# Replacements in a minibinder against a HEPN domain protein

The target was a HEPN domain protein from Candidatus Parvarchaeota.

Target sequence: MERNEAADALEDARRWFDVSILAGEHGDYNIGLYSLEMSVEIALKGVLTKFGIAYPKVHDIIPLIVKLFDEKNGKLPNEFVENENLIIDTFRELLKRRGPAGYTFNSNIKIADLKGDFNTYSKAAEKIIKLCLKAIEN

Starting binder sequence: MSYYSSVEDFANNVAEVFYYGMGDDDAEEYLEVVASQAKKRGISLSDIKKAAKKAIKNKENPEYSLSEEEFEELWEEFEELYNAL

All structures and changes in binding described here were predicted by computer, and none was measured.

1. The first design had phenylalanine in place of the binder's Tyr3 and histidine in place of Asp24. Tyr3 had rested against target Asn85, while Asp24 had touched Pro56 and held Lys57 by a salt bridge and a backbone hydrogen bond. In silico, this design was about level with the starting sequence, which remained the incumbent. Phe3 hydrogen-bonded through its backbone to target Arg92, and His24 lay against Pro56 and Lys57. The salt bridge seemed dispensable, although the new contacts may have offset its loss.

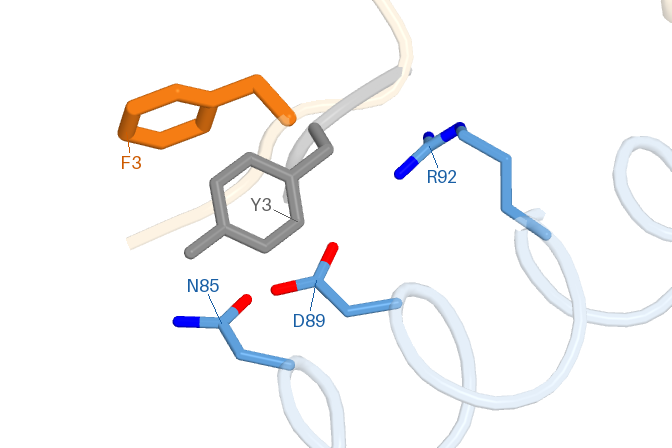
Phenylalanine in place of Tyr3 near target Asn85, Asp89 and Arg92, with the old side chain gray, the new one orange and target residues blue. These views use one predicted model apiece and draw its polar contacts as dashes; the text follows the consensus of the predictions, so the two can differ.

2. Glutamate went in place of Ser2, which had no stable contact, and arginine in place of Glu16, which had touched target Val58 and Asp60 and hydrogen-bonded to the backbone of His59 and Asp60. The design was expected to be a far weaker binder. Glu2 stayed free and Arg16 formed a salt bridge with Asp60, but the backbone bonds vanished, as did the bond from binder Asn13 to Asp60. A carboxylate can accept hydrogen bonds from backbone amides and arginine's side chain cannot, which probably mattered more than pairing charges.

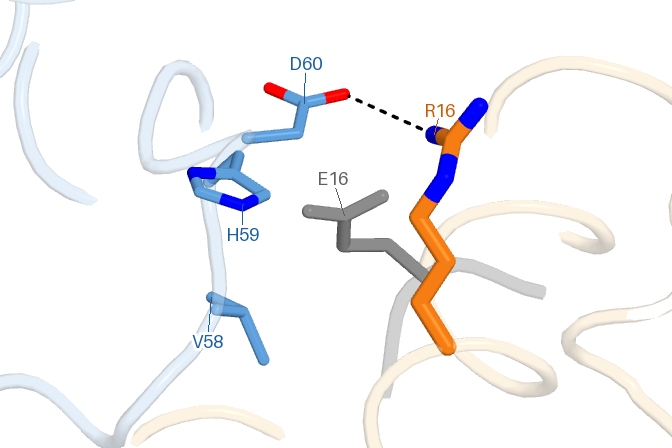
Arginine in place of Glu16, with target Val58, His59 and Asp60.

3. Aspartate in place of Gln37 altered a side chain in the binder's second helix that had hydrogen-bonded to target Asp70. This design underperformed the incumbent in silico. Asp37 found no lasting partner, and binder Tyr3 and Tyr4 lost contacts too. Shorter and negatively charged, aspartate was presumably a poor neighbor for another aspartate.

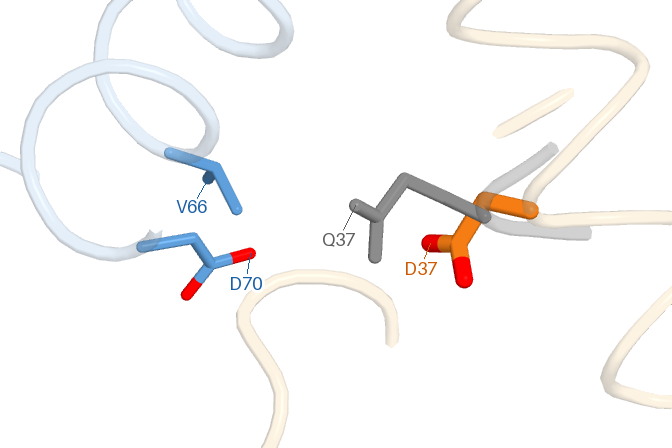
Aspartate in place of Gln37, with target Val66 and Asp70.

4. Next came serine in place of Asp26 and tryptophan in place of Tyr30. Asp26 had leaned on target Tyr55 and Pro56; Tyr30 had covered Pro56, Pro63 and Leu64 and hydrogen-bonded to the Asp60 backbone. The pair underperformed badly in silico, and the binder could not be placed reliably on the target. Tryptophan may have been too bulky, or serine too small, but the effects could not be separated.

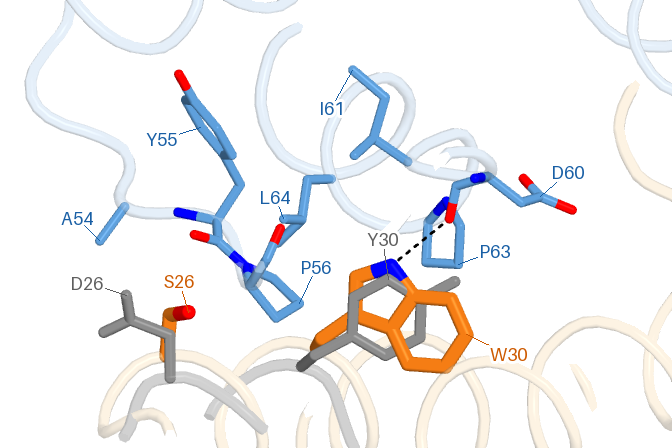
Tryptophan in place of Tyr30 and serine in place of Asp26, with target residues including Tyr55, Pro56, Pro63 and Leu64.

5. This design carried phenylalanine in place of Glu16, the partner of the target backbone at His59 and Asp60, and arginine in place of Tyr20, which had only grazed target Lys57 and Val58. A much weaker binder was predicted, with no trustworthy arrangement of the complex. Phenylalanine could not have reproduced glutamate's hydrogen bonds, and arginine might have been repelled by Lys57; either could have contributed.

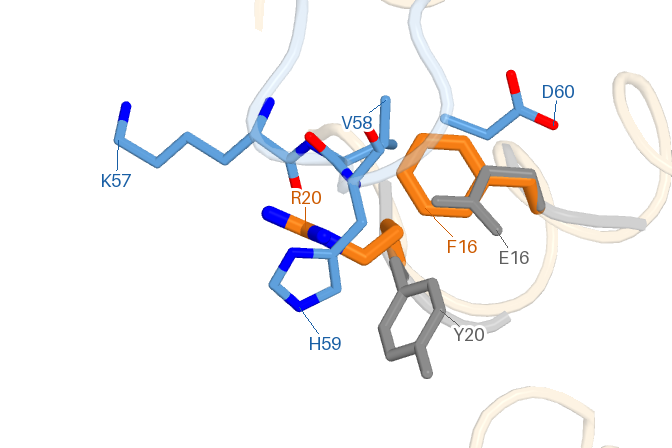
Phenylalanine in place of Glu16 and arginine in place of Tyr20, overlaid on the earlier design's pose beside target Lys57, Val58, His59 and Asp60.

6. Phenylalanine in place of Ser5 was combined with lysine in place of Asn12. Neither original residue had touched the target consistently. The design outperformed the incumbent in silico and succeeded it, so both replacements were carried forward. Phe5 settled against target Ile62 and Val66, while Lys12 stayed free. Binder Gln37 gained contact with Pro63, although Tyr4 lost its own and Asn13 lost its bond to Asp60. Covering hydrophobic surface with a ring was a plausible benefit, but Phe5 was not tested alone.

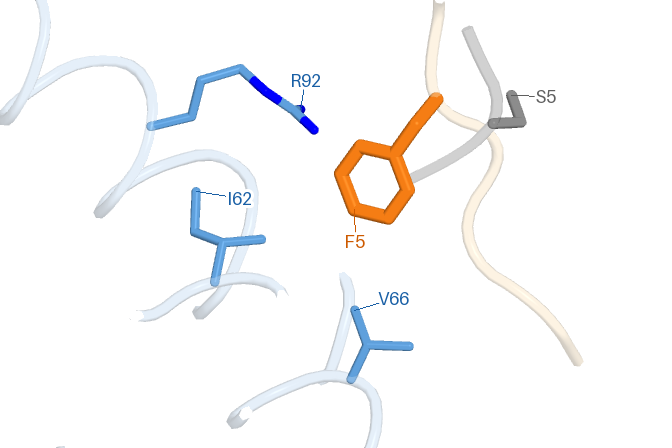
Phenylalanine in place of Ser5, with target Ile62, Val66 and Arg92.

7. Valine was tried in place of Gln37, which in the new incumbent lay against target Pro63 and Val66 and hydrogen-bonded to the Pro63 backbone. The result was expected to be a far weaker binder. Val37 merely brushed Val66, and the return of binder Asn13's bond to Asp60 did not make up the difference. Together with the aspartate result, this suggested that the position needed glutamine's reach and its hydrogen-bonding amide.

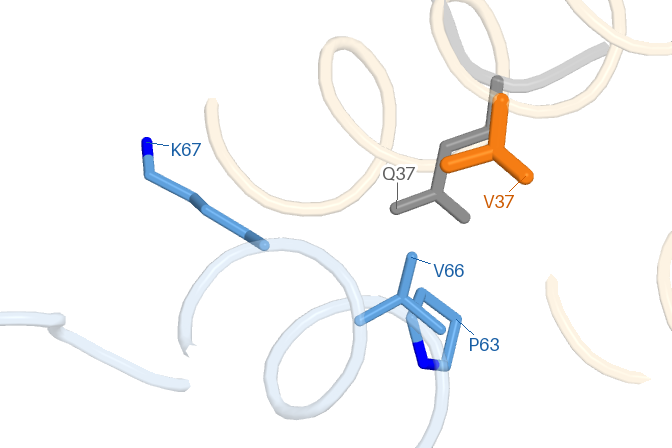
Valine in place of Gln37, with target Pro63, Val66 and Lys67.

8. Lysine in place of Phe10 changed a residue in the binder's first helix that had no regular contact with the target. Expected to be a stronger binder, this design became the incumbent. Lys10 only skimmed target Pro63; binder Asn13 regained its hydrogen bond to Asp60, and Phe5 came away from Val66. The gain belonged to this one replacement, yet the contacts hardly explained it. A subtle adjustment in how the helix sat was one possibility.

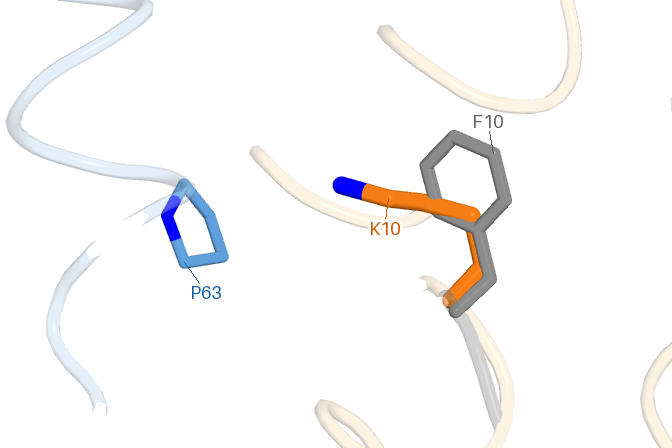
Lysine in place of Phe10, with target Pro63.

9. Leucine went in place of Tyr20, by then resting on target Val58, and tyrosine in place of Asp24, which had touched Pro56 and hydrogen-bonded to the Lys57 backbone. In silico the combination underperformed. Leu20 kept the Val58 contact, but Tyr24 scarcely reached Lys57, and binder Glu29 lost its salt bridge to target Lys67. Since histidine had been tolerated at position 24 without the backbone bond, losing the Pro56 contact or the salt bridge seemed a likelier cause.

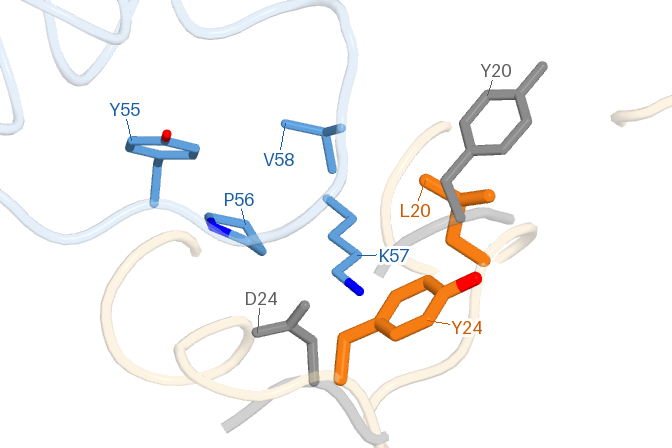
Leucine in place of Tyr20 and tyrosine in place of Asp24, with target Tyr55, Pro56, Lys57 and Val58.

10. The only replacement here was phenylalanine in place of Asp9, the salt-bridge partner of target Arg92. The design underperformed by a wide margin in silico, and no dependable bound structure emerged. The charge pair had probably anchored this part of the binder, though the bulk of the ring might also have interfered.

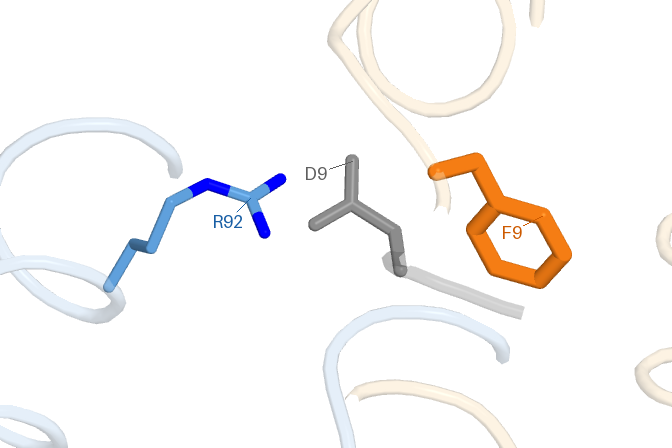
Phenylalanine in place of Asp9, with target Arg92.

11. Leucine in place of Ala15 came with glutamate in place of Ser65, both at positions without a persistent target contact. This design was expected to be a stronger binder and took over as the incumbent, with both replacements retained. Neither new residue engaged the target, and the only change noted was that binder Glu16 sat close to the like-charged Asp60. The contacts did not account for the gain; an effect on the binder's own fold was conceivable.

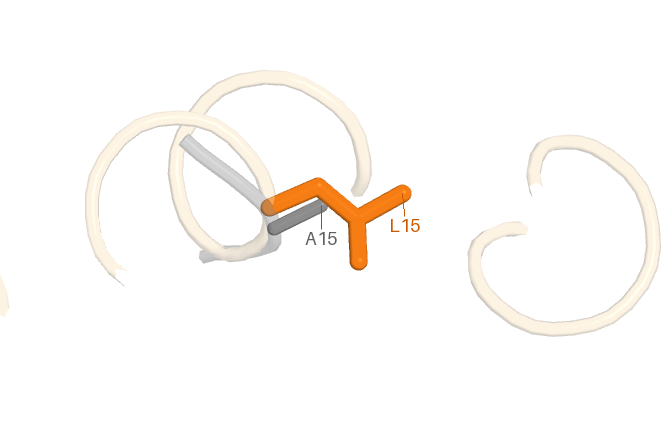
Leucine in place of Ala15, with no target residue near enough to be drawn.

12. Leucine in place of Val34 enlarged a side chain that had sat against target Pro63. A weaker binder was predicted. Leu34 still touched Pro63, but binder Val33 parted from Lys67 and Tyr20 from His59. The space probably suited valine, and the longer side chain may have nudged neighboring contacts apart.

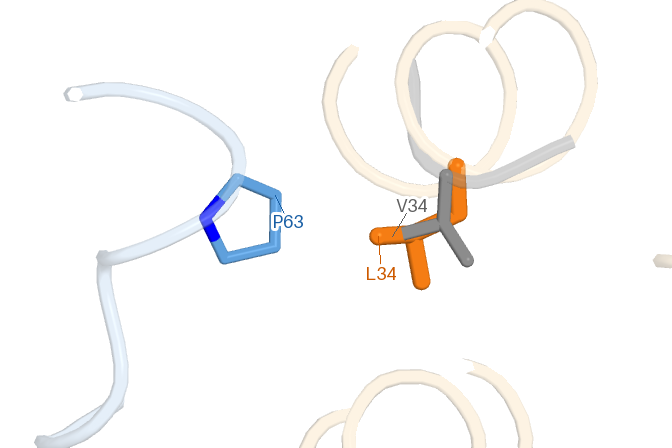
Leucine in place of Val34, with target Pro63.

13. Phenylalanine in place of Glu16 returned, now with serine in place of Asp24. The original residues had both hydrogen-bonded to the backbone of a target loop, Glu16 at His59 and Asp60, and Asp24 at Lys57. The design underperformed the incumbent severely in silico. Phe16 lay against Val58 and Asp60 without hydrogen bonds, Ser24 had no stable contact, and binder Tyr20 left His59. Nonpolar contact apparently could not substitute for the polar grip on this loop.

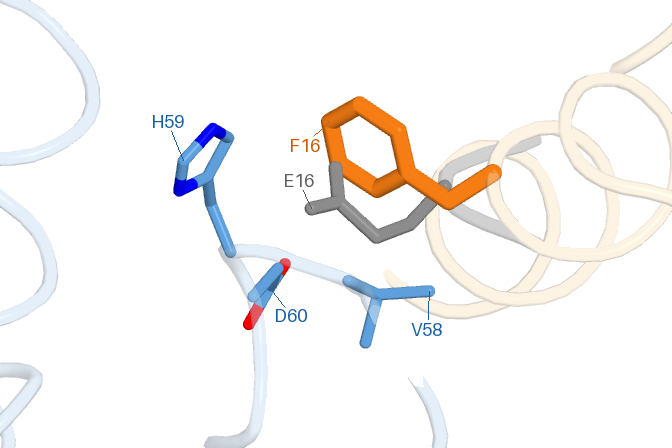
Phenylalanine in place of Glu16, with target Val58, His59 and Asp60.

14. Two acidic residues changed length: glutamate in place of Asp26, which had touched target Tyr55 and Pro56, and aspartate in place of the binder's Glu63, which had touched target Tyr103. The design was expected to bind about as well as the incumbent, which stayed. Glu26 kept the old contacts and reached Ala54, whereas Asp63 lost Tyr103. Either both positions were tolerant or small effects canceled.

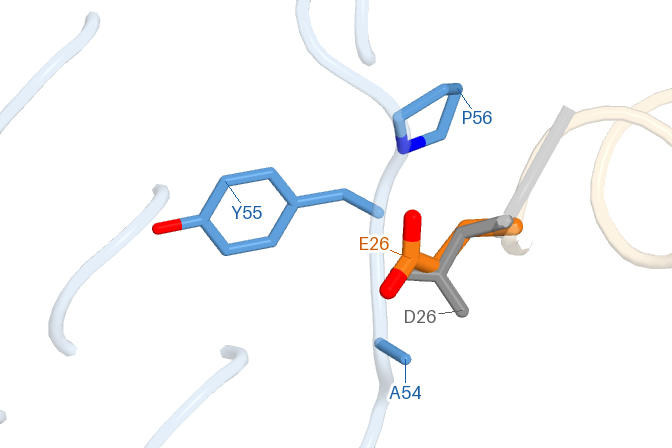
Glutamate in place of Asp26, with target Ala54, Tyr55 and Pro56.

15. Leucine in place of Tyr30 removed the ring that had covered target Pro56, Pro63 and Leu64, along with the hydrogen bond to the Asp60 backbone. In silico this made little difference, and it was not carried forward. Leu30 touched the same nonpolar residues, suggesting that hydrophobic coverage mattered more here than the ring or its hydroxyl.

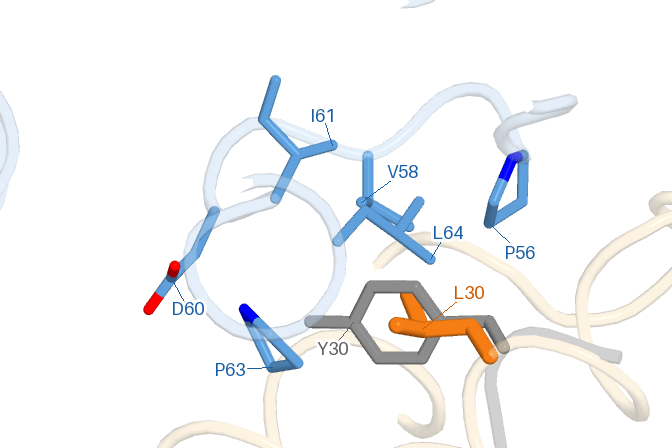
Leucine in place of Tyr30, with target residues including Pro56, Asp60, Pro63 and Leu64.

16. Arginine in place of the binder's Glu63 reversed the charge of a loop residue that had rested on target Tyr103. The design neither outperformed nor underperformed in silico, and the incumbent stood. Arg63 made no lasting contact, so the touch on Tyr103 appeared to contribute little.

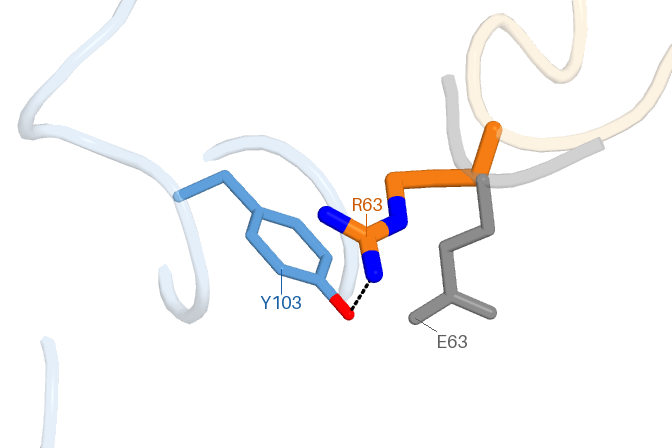
Arginine in place of binder Glu63, with target Tyr103.

17. Serine went in place of Tyr4, which by then had no consistent contact, and tyrosine in place of Val34, the neighbor of target Pro63. This pairing was expected to be a weaker binder. Ser4 grazed Arg92 and Tyr34 touched Pro63 and Leu64, but the binder shifted on the target. Although binder Tyr3 and Phe5 gained hydrophobic contacts, Glu16 lost its backbone hydrogen bonds and Tyr3 its bond to Asp89. As with leucine, extra bulk at position 34 was a likely culprit, though Ser4 could have contributed.

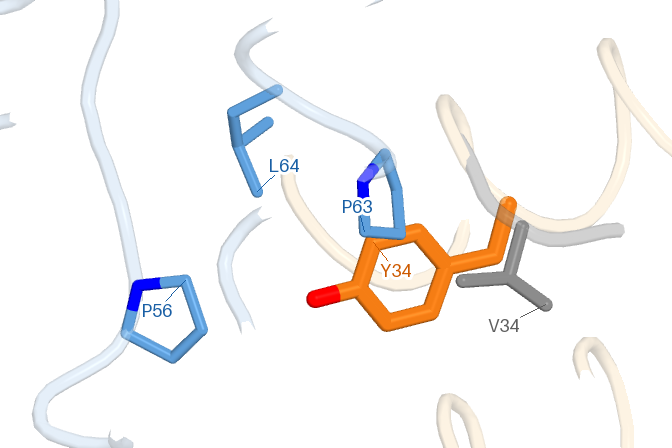
Tyrosine in place of Val34, with target Pro56, Pro63 and Leu64.

18. Valine in place of the binder's Glu63 put a nonpolar side chain where the acid had met target Tyr103. Predicted binding was essentially unchanged, so the incumbent was kept. Val63 preserved the contact, again suggesting that neither charge nor contact mattered much there.

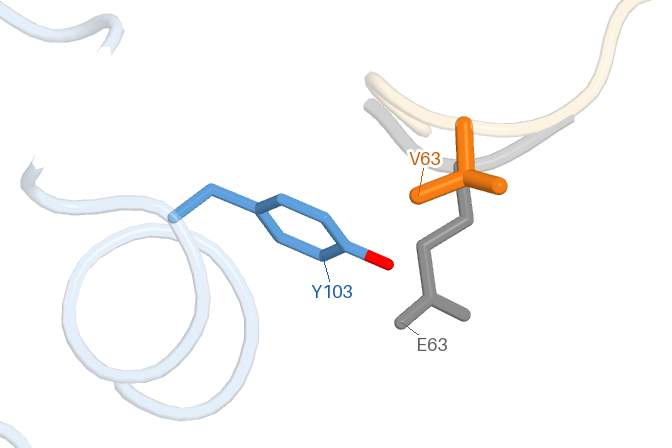
Valine in place of binder Glu63, with target Tyr103.

19. Aspartate in place of Glu16 shortened the side chain that had bonded to the target backbone at His59 and Asp60, while isoleucine in place of Glu29 removed the partner of target Lys67. The design underperformed in silico. Asp16 touched Val58 and remained near the like-charged Asp60 but made no backbone bonds, and Ile29 had no steady partner. Aspartate was probably too short, although the lost salt bridge could also have explained the decline.

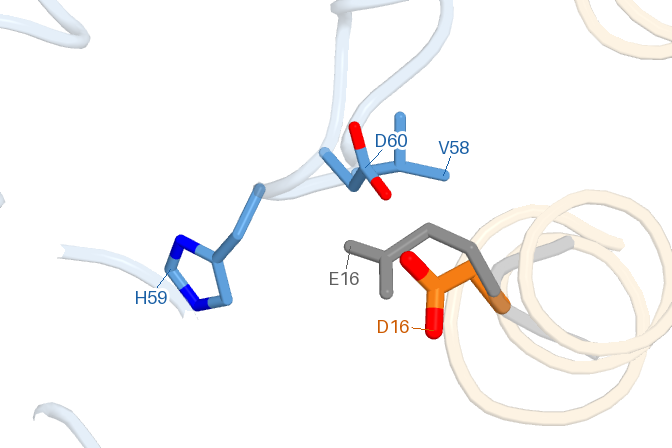
Aspartate in place of Glu16, with target Val58, His59 and Asp60.

The best design overall was design 11, which carried Phe5, Lys10, Lys12, Leu15 and Glu65. It was expected to be a far stronger binder than the starting sequence, and its interface was predicted with confidence.

Final binder sequence: MSYYFSVEDKAKNVLEVFYYGMGDDDAEEYLEVVASQAKKRGISLSDIKKAAKKAIKNKENPEYELSEEEFEELWEEFEELYNAL

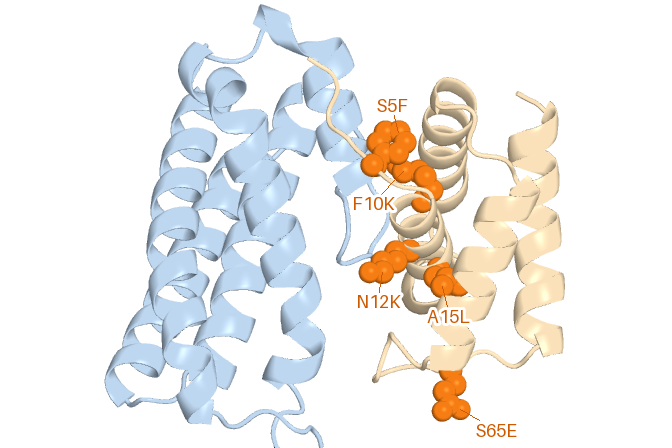
The whole final complex, with the target pale blue, the binder pale orange and side chains that differ from the start as orange spheres.

On the polar side of this target, the predictions favored aspartate at binder position 9 to pair with Arg92, and glutamine at 37 to reach Pro63 and Val66; replacing either alone was costly. They also favored glutamate at 16 to grip the backbone of His59 and Asp60, despite the nearby negative charge. Every design that changed it fared worse, though each carried a second replacement. Less certain was the value of binder Glu29 against Lys67, or of binder Tyr3, which finally lay among Val66, Asn85, Ile88, Asp89 and Arg92.

Over the target's Pro56, Pro63 and Leu64, the predictions favored well-fitted hydrophobic side chains: tyrosine or leucine at binder position 30 and compact valine at 34, beside Val33. Binder positions 24 and 26 lined the loop around Pro56 and tolerated histidine and glutamate, respectively, while binder position 63 accepted varied chemistry. The changes to avoid were added bulk at 34, probably tryptophan at 30, and shorter or nonpolar side chains at the polar anchors. The predicted gains all came from positions that had lacked a steady target contact, with those anchors left in place.